The target is a HypC/HybG/HupF family hydrogenase formation chaperone from Gemmatimonadales.

Target sequence: MTAPRCGDTADGQCALCRDEAVAARVVTIDSGGGTAEVVIEGQVAIIALDLVEAVGTGDTVLVHQGFAIQRVERS

Starting nanobody, numbered sequentially along the chain: QVQLVETGGGLVQPGGSLRLSCTASGFIGDINVETWYRQAPGKQRELVAVIFVDINEENYTDSVRGRFTISRDNTKNMVYLQMNSLKPEDTAVYYCNVDGDSSWGQGTQVTVSS

Backbone model:
């Protein structure tokens, strides 16, 4: 699995490098539970889950600087 | 456990089209995410397309965007991958997956060659 980097294809528009948290949808979680593939602003990316618990596939998380920082509860 | 059966693969020329189908059974709860992956010889399995079931939202890896379309029949728990404008680099075994489950089907071989 290849981890995307900020600036890989977009100048200053990489969702993983924003100063603000960005919502992402979880596609799959690595077998070790430390990373996830997500869709974030129309792009597939790999993020770290070290800062959150109980994240599942299909969940929405807020991502800042490549880390999930909050799991968004379903209404 | 979840059982997955992929069909629809084959041999096509560059520029051709194929439609893959995935039948999933054996799951207990609602399905949240359905995906297509592919694996070429000597490479790791990579994500191709995803559909989030709750809002029927699709996304694709950049290499297939605009050429492939994922879709779902909500009444039958079937998912499809329409592949247009096929290229030799699309050659791989294609797998579907449900909710990141560790169960995988046999996959279906897609070969794009002149």
């Amino acid at each position: 699995m290849t981890a995307p980097r900020c600036g890989d294809t977009a100048d200053g528009q990489c969702a993983l490098c924003r100063d603000e948290a960005v919502a992402a949808r979880v596609v799959t979680i690595d077998s070790g539970g430390g990373t996830a593939e997500v869709v974030i602003e129309g792009q597939v990316a790999i993020i770290a889950l070290d800062l959150v618990e109980a994240v599942g596939t299909g969940d929405t998380v807020l991502v800042h600087q490549g880390f999930a920082i909050q799991r968004v509860e379903r209404s | 456990q979840v059982q997955l059966v992929e069909t629809g693969g084959g041999l096509v020329q560059p520029g051709g089209s194929l439609r893959l189908s995935c039948t999933a059974s054996g799951f207990i709860g609602d399905i949240n995410v359905e995906t297509w992956y592919r694996q070429a010889p000597g490479k790791q399995r990579e994500l191709v397309a995803v559909i989030f079931v709750d809002i029927n939202e699709e996304n694709y890896t950049d290499s297939v965007r605009g050429r492939f379309t994922i879709s779902r029949d909500n009444t039958k728990n079937m998912v499809y991958l329409q592949m247009n404008s096929l290229k030799p680099e699309d050659t791989a075994v294609y797998y579907c997956n449900v909710d990141g489950d560790s169960s995988w089907g046999q996959g279906t071989q897609v070969t794009v060659s002149s």

All structures and effects described here were computed, and none was confirmed by experiment.

The first step combined N32H in CDR1 with D54E in CDR2, and the calculation disfavored the pair relative to the starting design. Binder N32 had only grazed target T57 and G58, whereas the histidine lay against target R74. Binder D54 had formed a salt bridge with target R25, but the longer glutamate found no lasting partner. Elsewhere, binder I55 met target R25, and the backbone of binder D99 hydrogen-bonded to target T57. Losing the salt bridge may have outweighed these gains, although the two mutations were not separated.

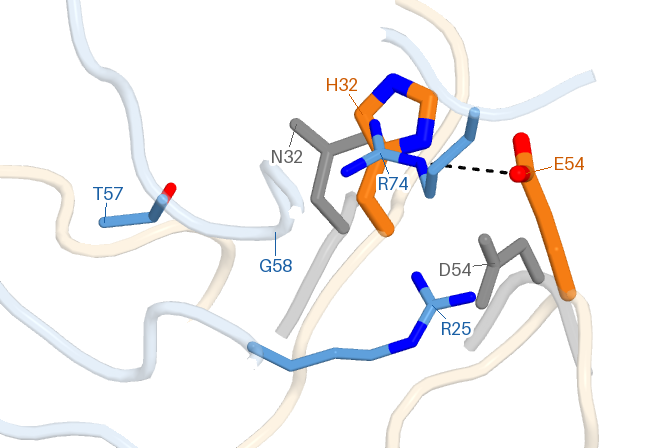
N32H and D54E with target R25, T57, G58 and R74, showing old side chains in gray, new ones in orange and target residues in blue. Each close-up shows one of several predicted models, with close polar atoms joined by dashes; the text counts only contacts that most of the models share.

D99N, in CDR3, left the calculation essentially unchanged, and the starting design remained the incumbent, or running best. Aspartate and asparagine both just brushed target T57, while binder L47 picked up a contact with target E37. The negative charge at position 99 appeared to matter little in this design.

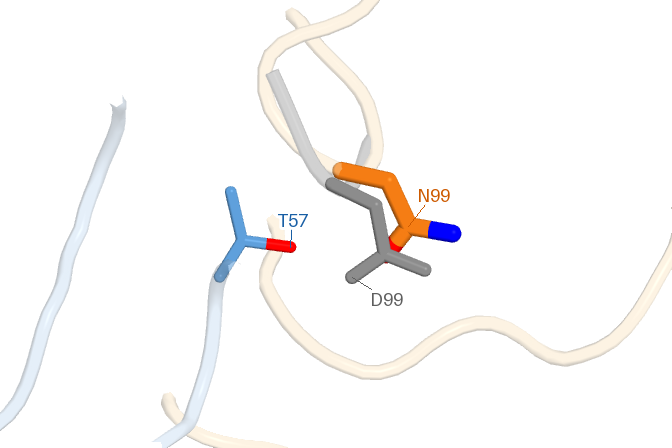
D99N beside target T57.

The next step, N59R in CDR2, was strongly disfavored. Binder N59 had rested against target V39 and G42, but with arginine the nanobody could not be placed reliably on the target. A long, charged side chain may be a poor match for this small, largely nonpolar patch.

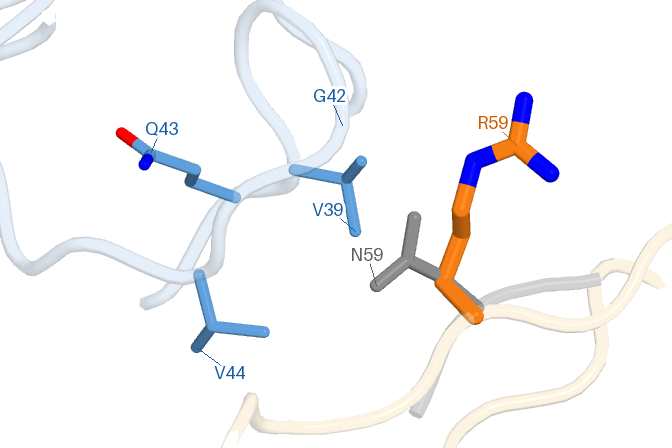
N59R with target V39, G42, Q43 and V44.

N59Y, at the same position, was favored by the calculation and became the incumbent. The tyrosine kept the contacts with target V39 and G42 and extended them to Q43 and V44, while binder L47 let go of V44. Binder E57 also gained a salt bridge with target R25. A broad ring probably covered the two valines more fully than a short amide could.

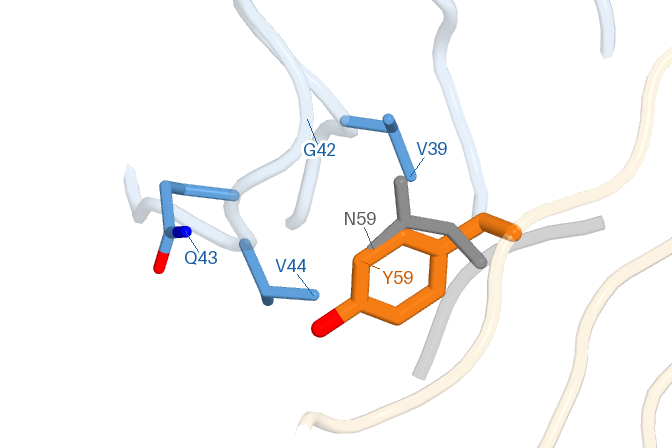
N59Y with target V39, G42, Q43 and V44.

F52M, in CDR2, was heavily disfavored. Binder F52 had spanned target R25, V27 and V39, and the methionine variant yielded no trustworthy arrangement of the complex. Both side chains are hydrophobic, which suggested that the flat, rigid shape of the ring mattered too.

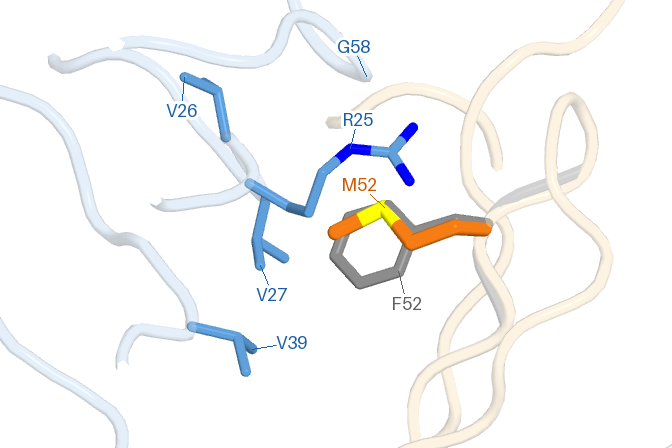
F52M, with the variant laid onto the earlier design's pose, near target R25, V26, V27, V39 and G58.

The calculation favored T35I, in CDR1, and it joined N59Y in the incumbent. Binder T35 had hardly reached target V27, whereas isoleucine sat against it. Replacing a hydroxyl with a larger hydrocarbon branch probably completed the nonpolar cover that binder V33, V50 and F52 already gave this strand residue.

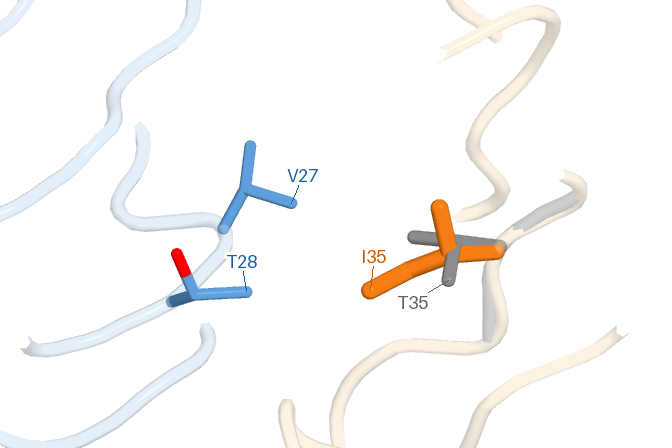
T35I, with the old binder laid onto the new pose, near target V27 and T28.

D54F came next and was disfavored. Binder position 54 gave up its salt bridge with target R25, and the ring lay instead against R74 and S75 at the target's C-terminus. Binder I55 came into contact with target R25. The new nonpolar contacts apparently did not make up for the lost charge pair.

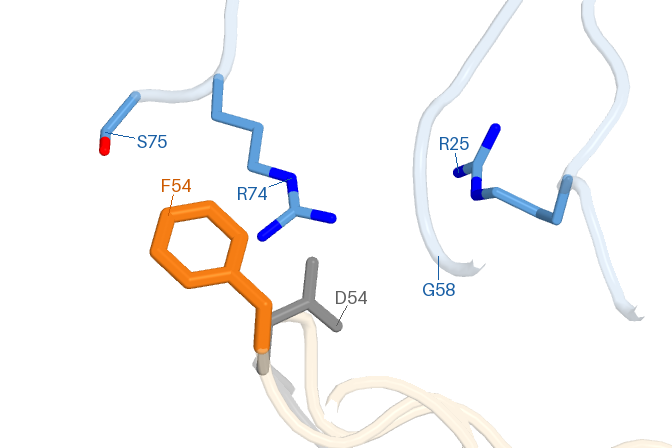
D54F with target R25, G58, R74 and S75.

V50A and F52M were then introduced together in CDR2, a combination the calculation strongly disfavored. Binder V50 had touched target V27, and binder F52 had covered target R25, V27 and V39. With both replaced, the predicted placement was unreliable. F52M had already done this by itself, so the cost of V50A remained unknown.

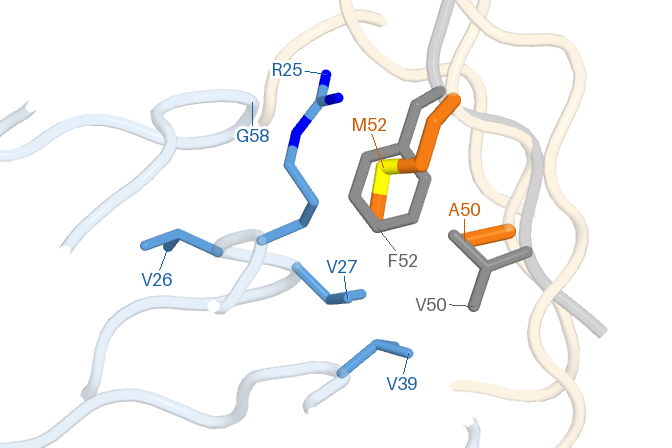
V50A and F52M with target R25, V26, V27, V39 and G58.

The following step paired D54Y with I55Y in CDR2. It was favored, and both tyrosines were carried into the incumbent. Binder Y54 abandoned the aspartate's salt bridge with target R25, lay against target R74 and hydrogen-bonded to the backbone of target S75. Binder I55 had been only marginally in touch with target R25, but Y55 rested on it and hydrogen-bonded to target T60. Tyrosine can lay its ring along an arginine while its hydroxyl reaches a polar partner, which plausibly suited both sites. This step alone could not divide the credit.

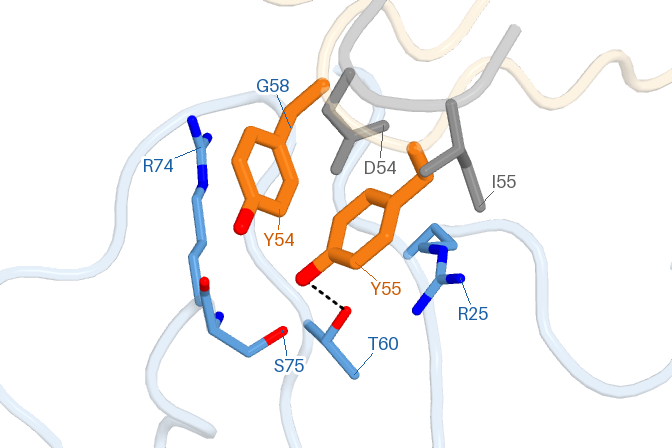
D54Y and I55Y with target R25, G58, T60, R74 and S75.

Y55A together with D99R was disfavored by a wide margin. Alanine scarcely reached target R25 and could not keep the hydrogen bond to target T60. Binder D99, which by now hydrogen-bonded to target T57, gave way to an arginine that only skimmed it. Binder N32 traded the hydrogen bond it had acquired with target R74 for one to the backbone of target T57, and binder Y54 lost its bond to target S75. Either mutation could have contributed to these losses.

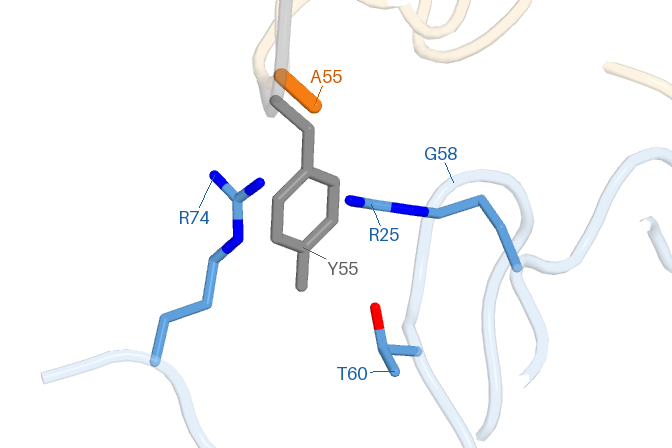
Y55A with target R25, G58, T60 and R74.

The calculation also strongly disfavored Y54S. Where binder Y54 had engaged target R74 and the backbone of target S75, serine made no persistent contact. It retained a hydroxyl, but presumably lacked the length to deliver it and had no ring to set against the arginine.

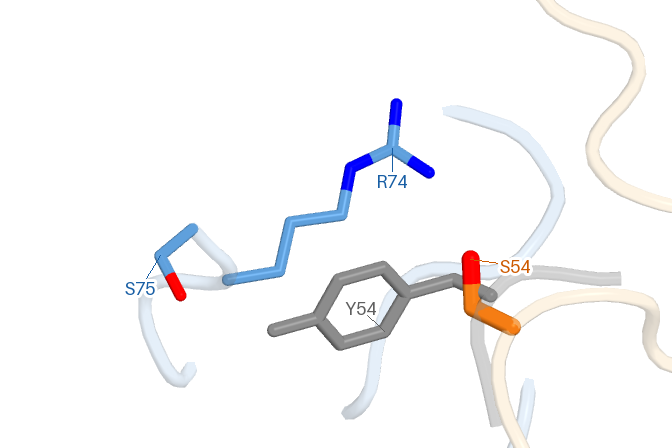
Y54S with target R74 and S75.

Y55I restored the original residue at that position and was sharply disfavored. The isoleucine still lay against target R25, but the hydrogen bond to target T60 was gone. This isolated binder Y55 as a real contributor to the earlier predicted gain, probably through its hydroxyl, its ring or both.

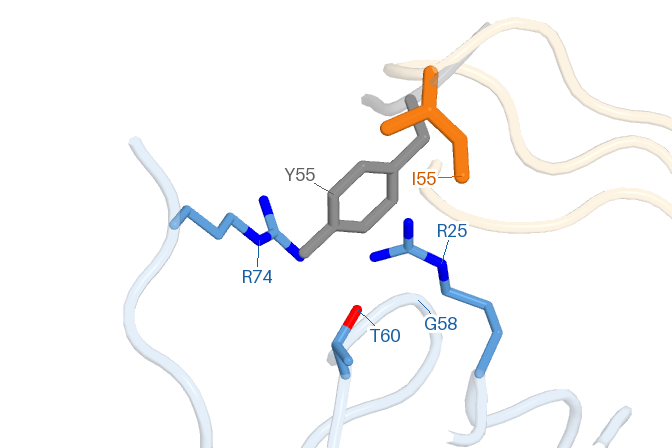
Y55I with target R25, G58, T60 and R74.

Two aromatic exchanges, F52Y and Y54W, were made in one step and were disfavored. Binder Y52 stayed on target R25 and hydrogen-bonded to its backbone, but left target V27 and V39 for V26 and G58. Binder W54 kept the contact with target R74 without the bond to target S75, and binder Y59 lost touch with target G42. The added hydroxyl at position 52 may have drawn the ring off the valines it had covered, though the loss at position 54 could equally explain the result.

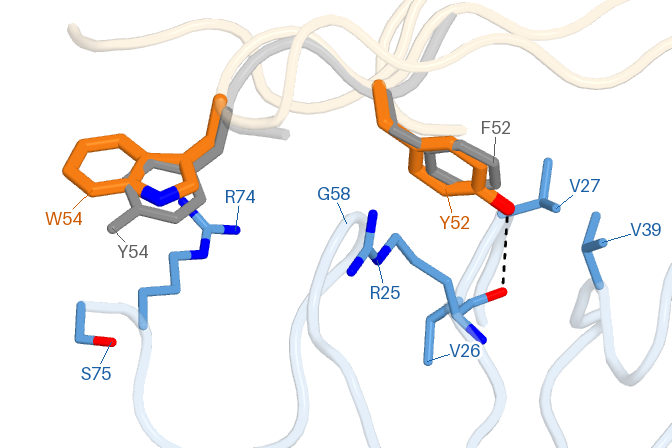
F52Y and Y54W with target R25, V26, V27, V39, G58, R74 and S75.

F52L was strongly disfavored by the calculation. Leucine maintained the contact with target R25 but reached neither V27 nor V39. A shorter, branched side chain seemed unable to bridge the neighboring target strands as phenylalanine had.

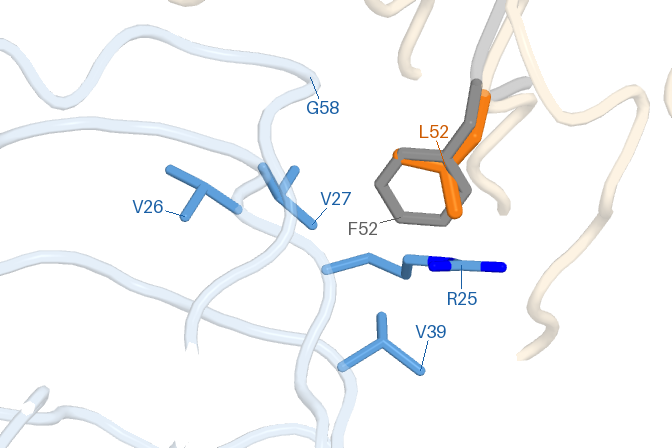
F52L with target R25, V26, V27, V39 and G58.

F52M was tried again, now with I35, Y54 and Y55 present in the binder, and was disfavored, though less severely than before. This time the complex had a defined arrangement, in which methionine touched target R25 and G58 but missed V27 and V39. The contacts added in the meantime may have held the nanobody in place without replacing what the ring supplied.

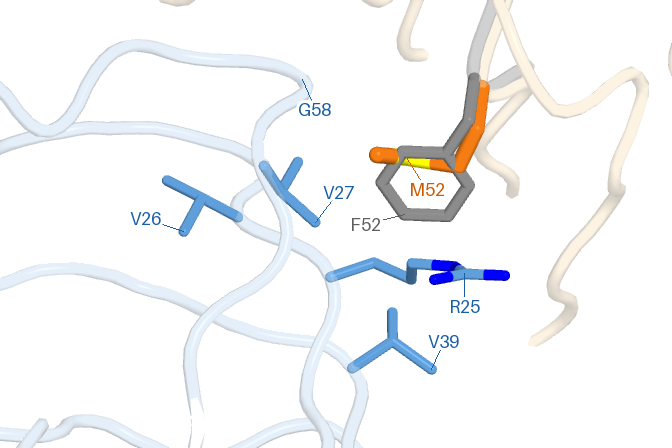
F52M with target R25, V26, V27, V39 and G58.

The calculation heavily disfavored V33I, in CDR1. Isoleucine preserved the valine's contacts with target V27 and T57 and added target G58. Around it, binder L47 replaced binder V50 against target V27, binder Y59 left target G42, and binder D99 bonded to target T57 through its backbone instead of its side chain. The extra methylene may have nudged a snug interface out of register, but the contacts did not clearly explain so large a penalty.

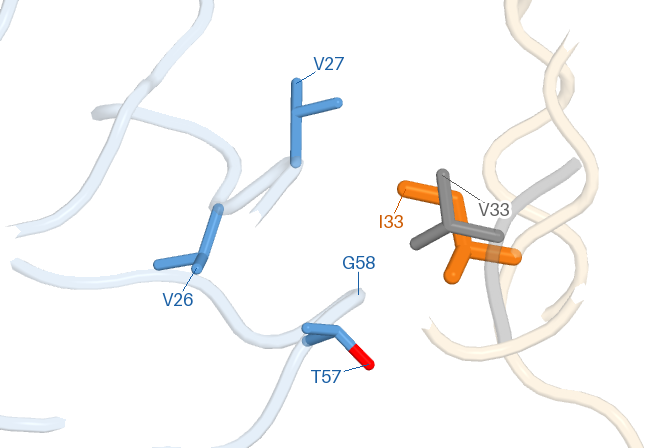
V33I with target V26, V27, T57 and G58.

Y54R proved strongly disfavored. The arginine lost the tyrosine's bond to target S75, while forming a salt bridge with target D59 and a hydrogen bond to the backbone of target G58. It also remained against target R74, bringing two positive charges together, and binder N32 lost its hydrogen bond to that residue. Repulsion and the lost bonds probably outweighed the new pairings.

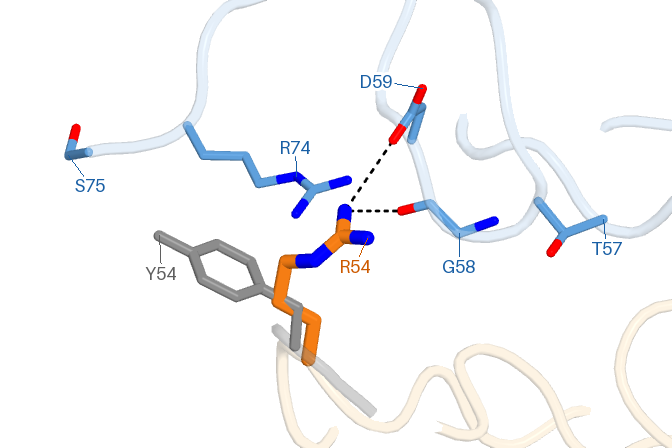
Y54R with target T57, G58, D59, R74 and S75.

Y54R was then combined with Y59H, and the calculation disfavored the pair by a large margin. Binder R54 again sat close to the like charge of target R74, this time without the salt bridge. Binder H59 retained the tyrosine's contacts with target V39, G42 and V44 and also touched Q43. Binder N32, V50 and Y55 lost their links to target R74, V27 and T60, respectively. Since Y54R alone had been so costly, the histidine's own effect could not be judged.

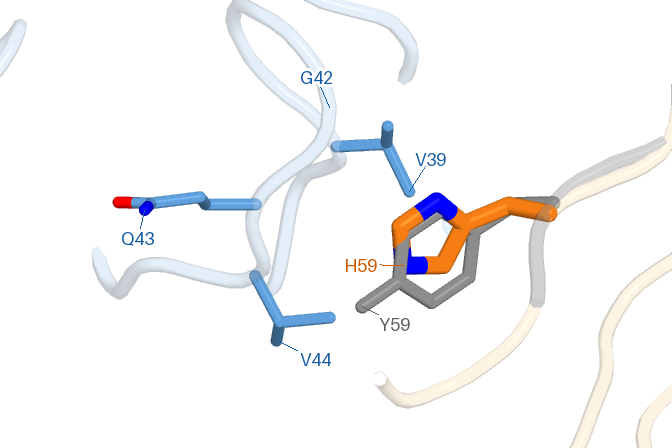
Y59H with target V39, G42, Q43 and V44.

The best design overall carried T35I, D54Y, I55Y and N59Y. The calculation strongly favored it over the starting nanobody, and its interface was predicted with confidence.

Final sequence: QVQLVETGGGLVQPGGSLRLSCTASGFIGDINVEIWYRQAPGKQRELVAVIFVYYNEEYYTDSVRGRFTISRDNTKNMVYLQMNSLKPEDTAVYYCNVDGDSSWGQGTQVTVSS

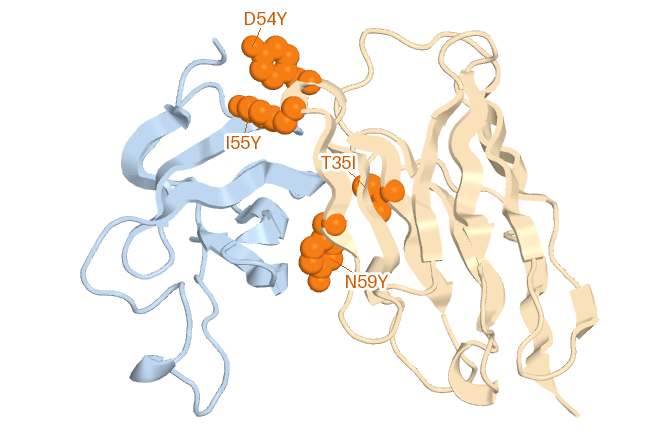
The whole final complex, with the target in pale blue, the binder in pale orange and the side chains that differ from the start as orange spheres.

Taken together, the predictions favored a closely fitted nonpolar cover over the target's strands, supplied mostly by CDR1 and CDR2. Target V27 was met by binder V33, I35, V50 and F52. Position 35 did better with isoleucine than threonine, position 33 with valine than isoleucine, and position 52 with phenylalanine, the only residue tried there that spanned target R25, V27 and V39. Tyrosine was preferred at binder position 59, over target V39, G42 and V44.

Around this core, the predictions favored side chains that combine a ring with a hydrogen-bonding tip. Binder Y54 lay along target R74 and reached the backbone of S75, while binder Y55 lay along target R25 and reached T60. Binder E57 supplied a salt bridge to target R25, and binder N32 and D99 hydrogen-bonded to target R74 and T57, though the value of these polar contacts was not isolated in the final design.

The changes to avoid on the binder, according to the predictions, were arginine at 54 or 59, methionine or leucine at 52, extra bulk at 33, and replacement of the tyrosines at 54 and 55 with smaller side chains.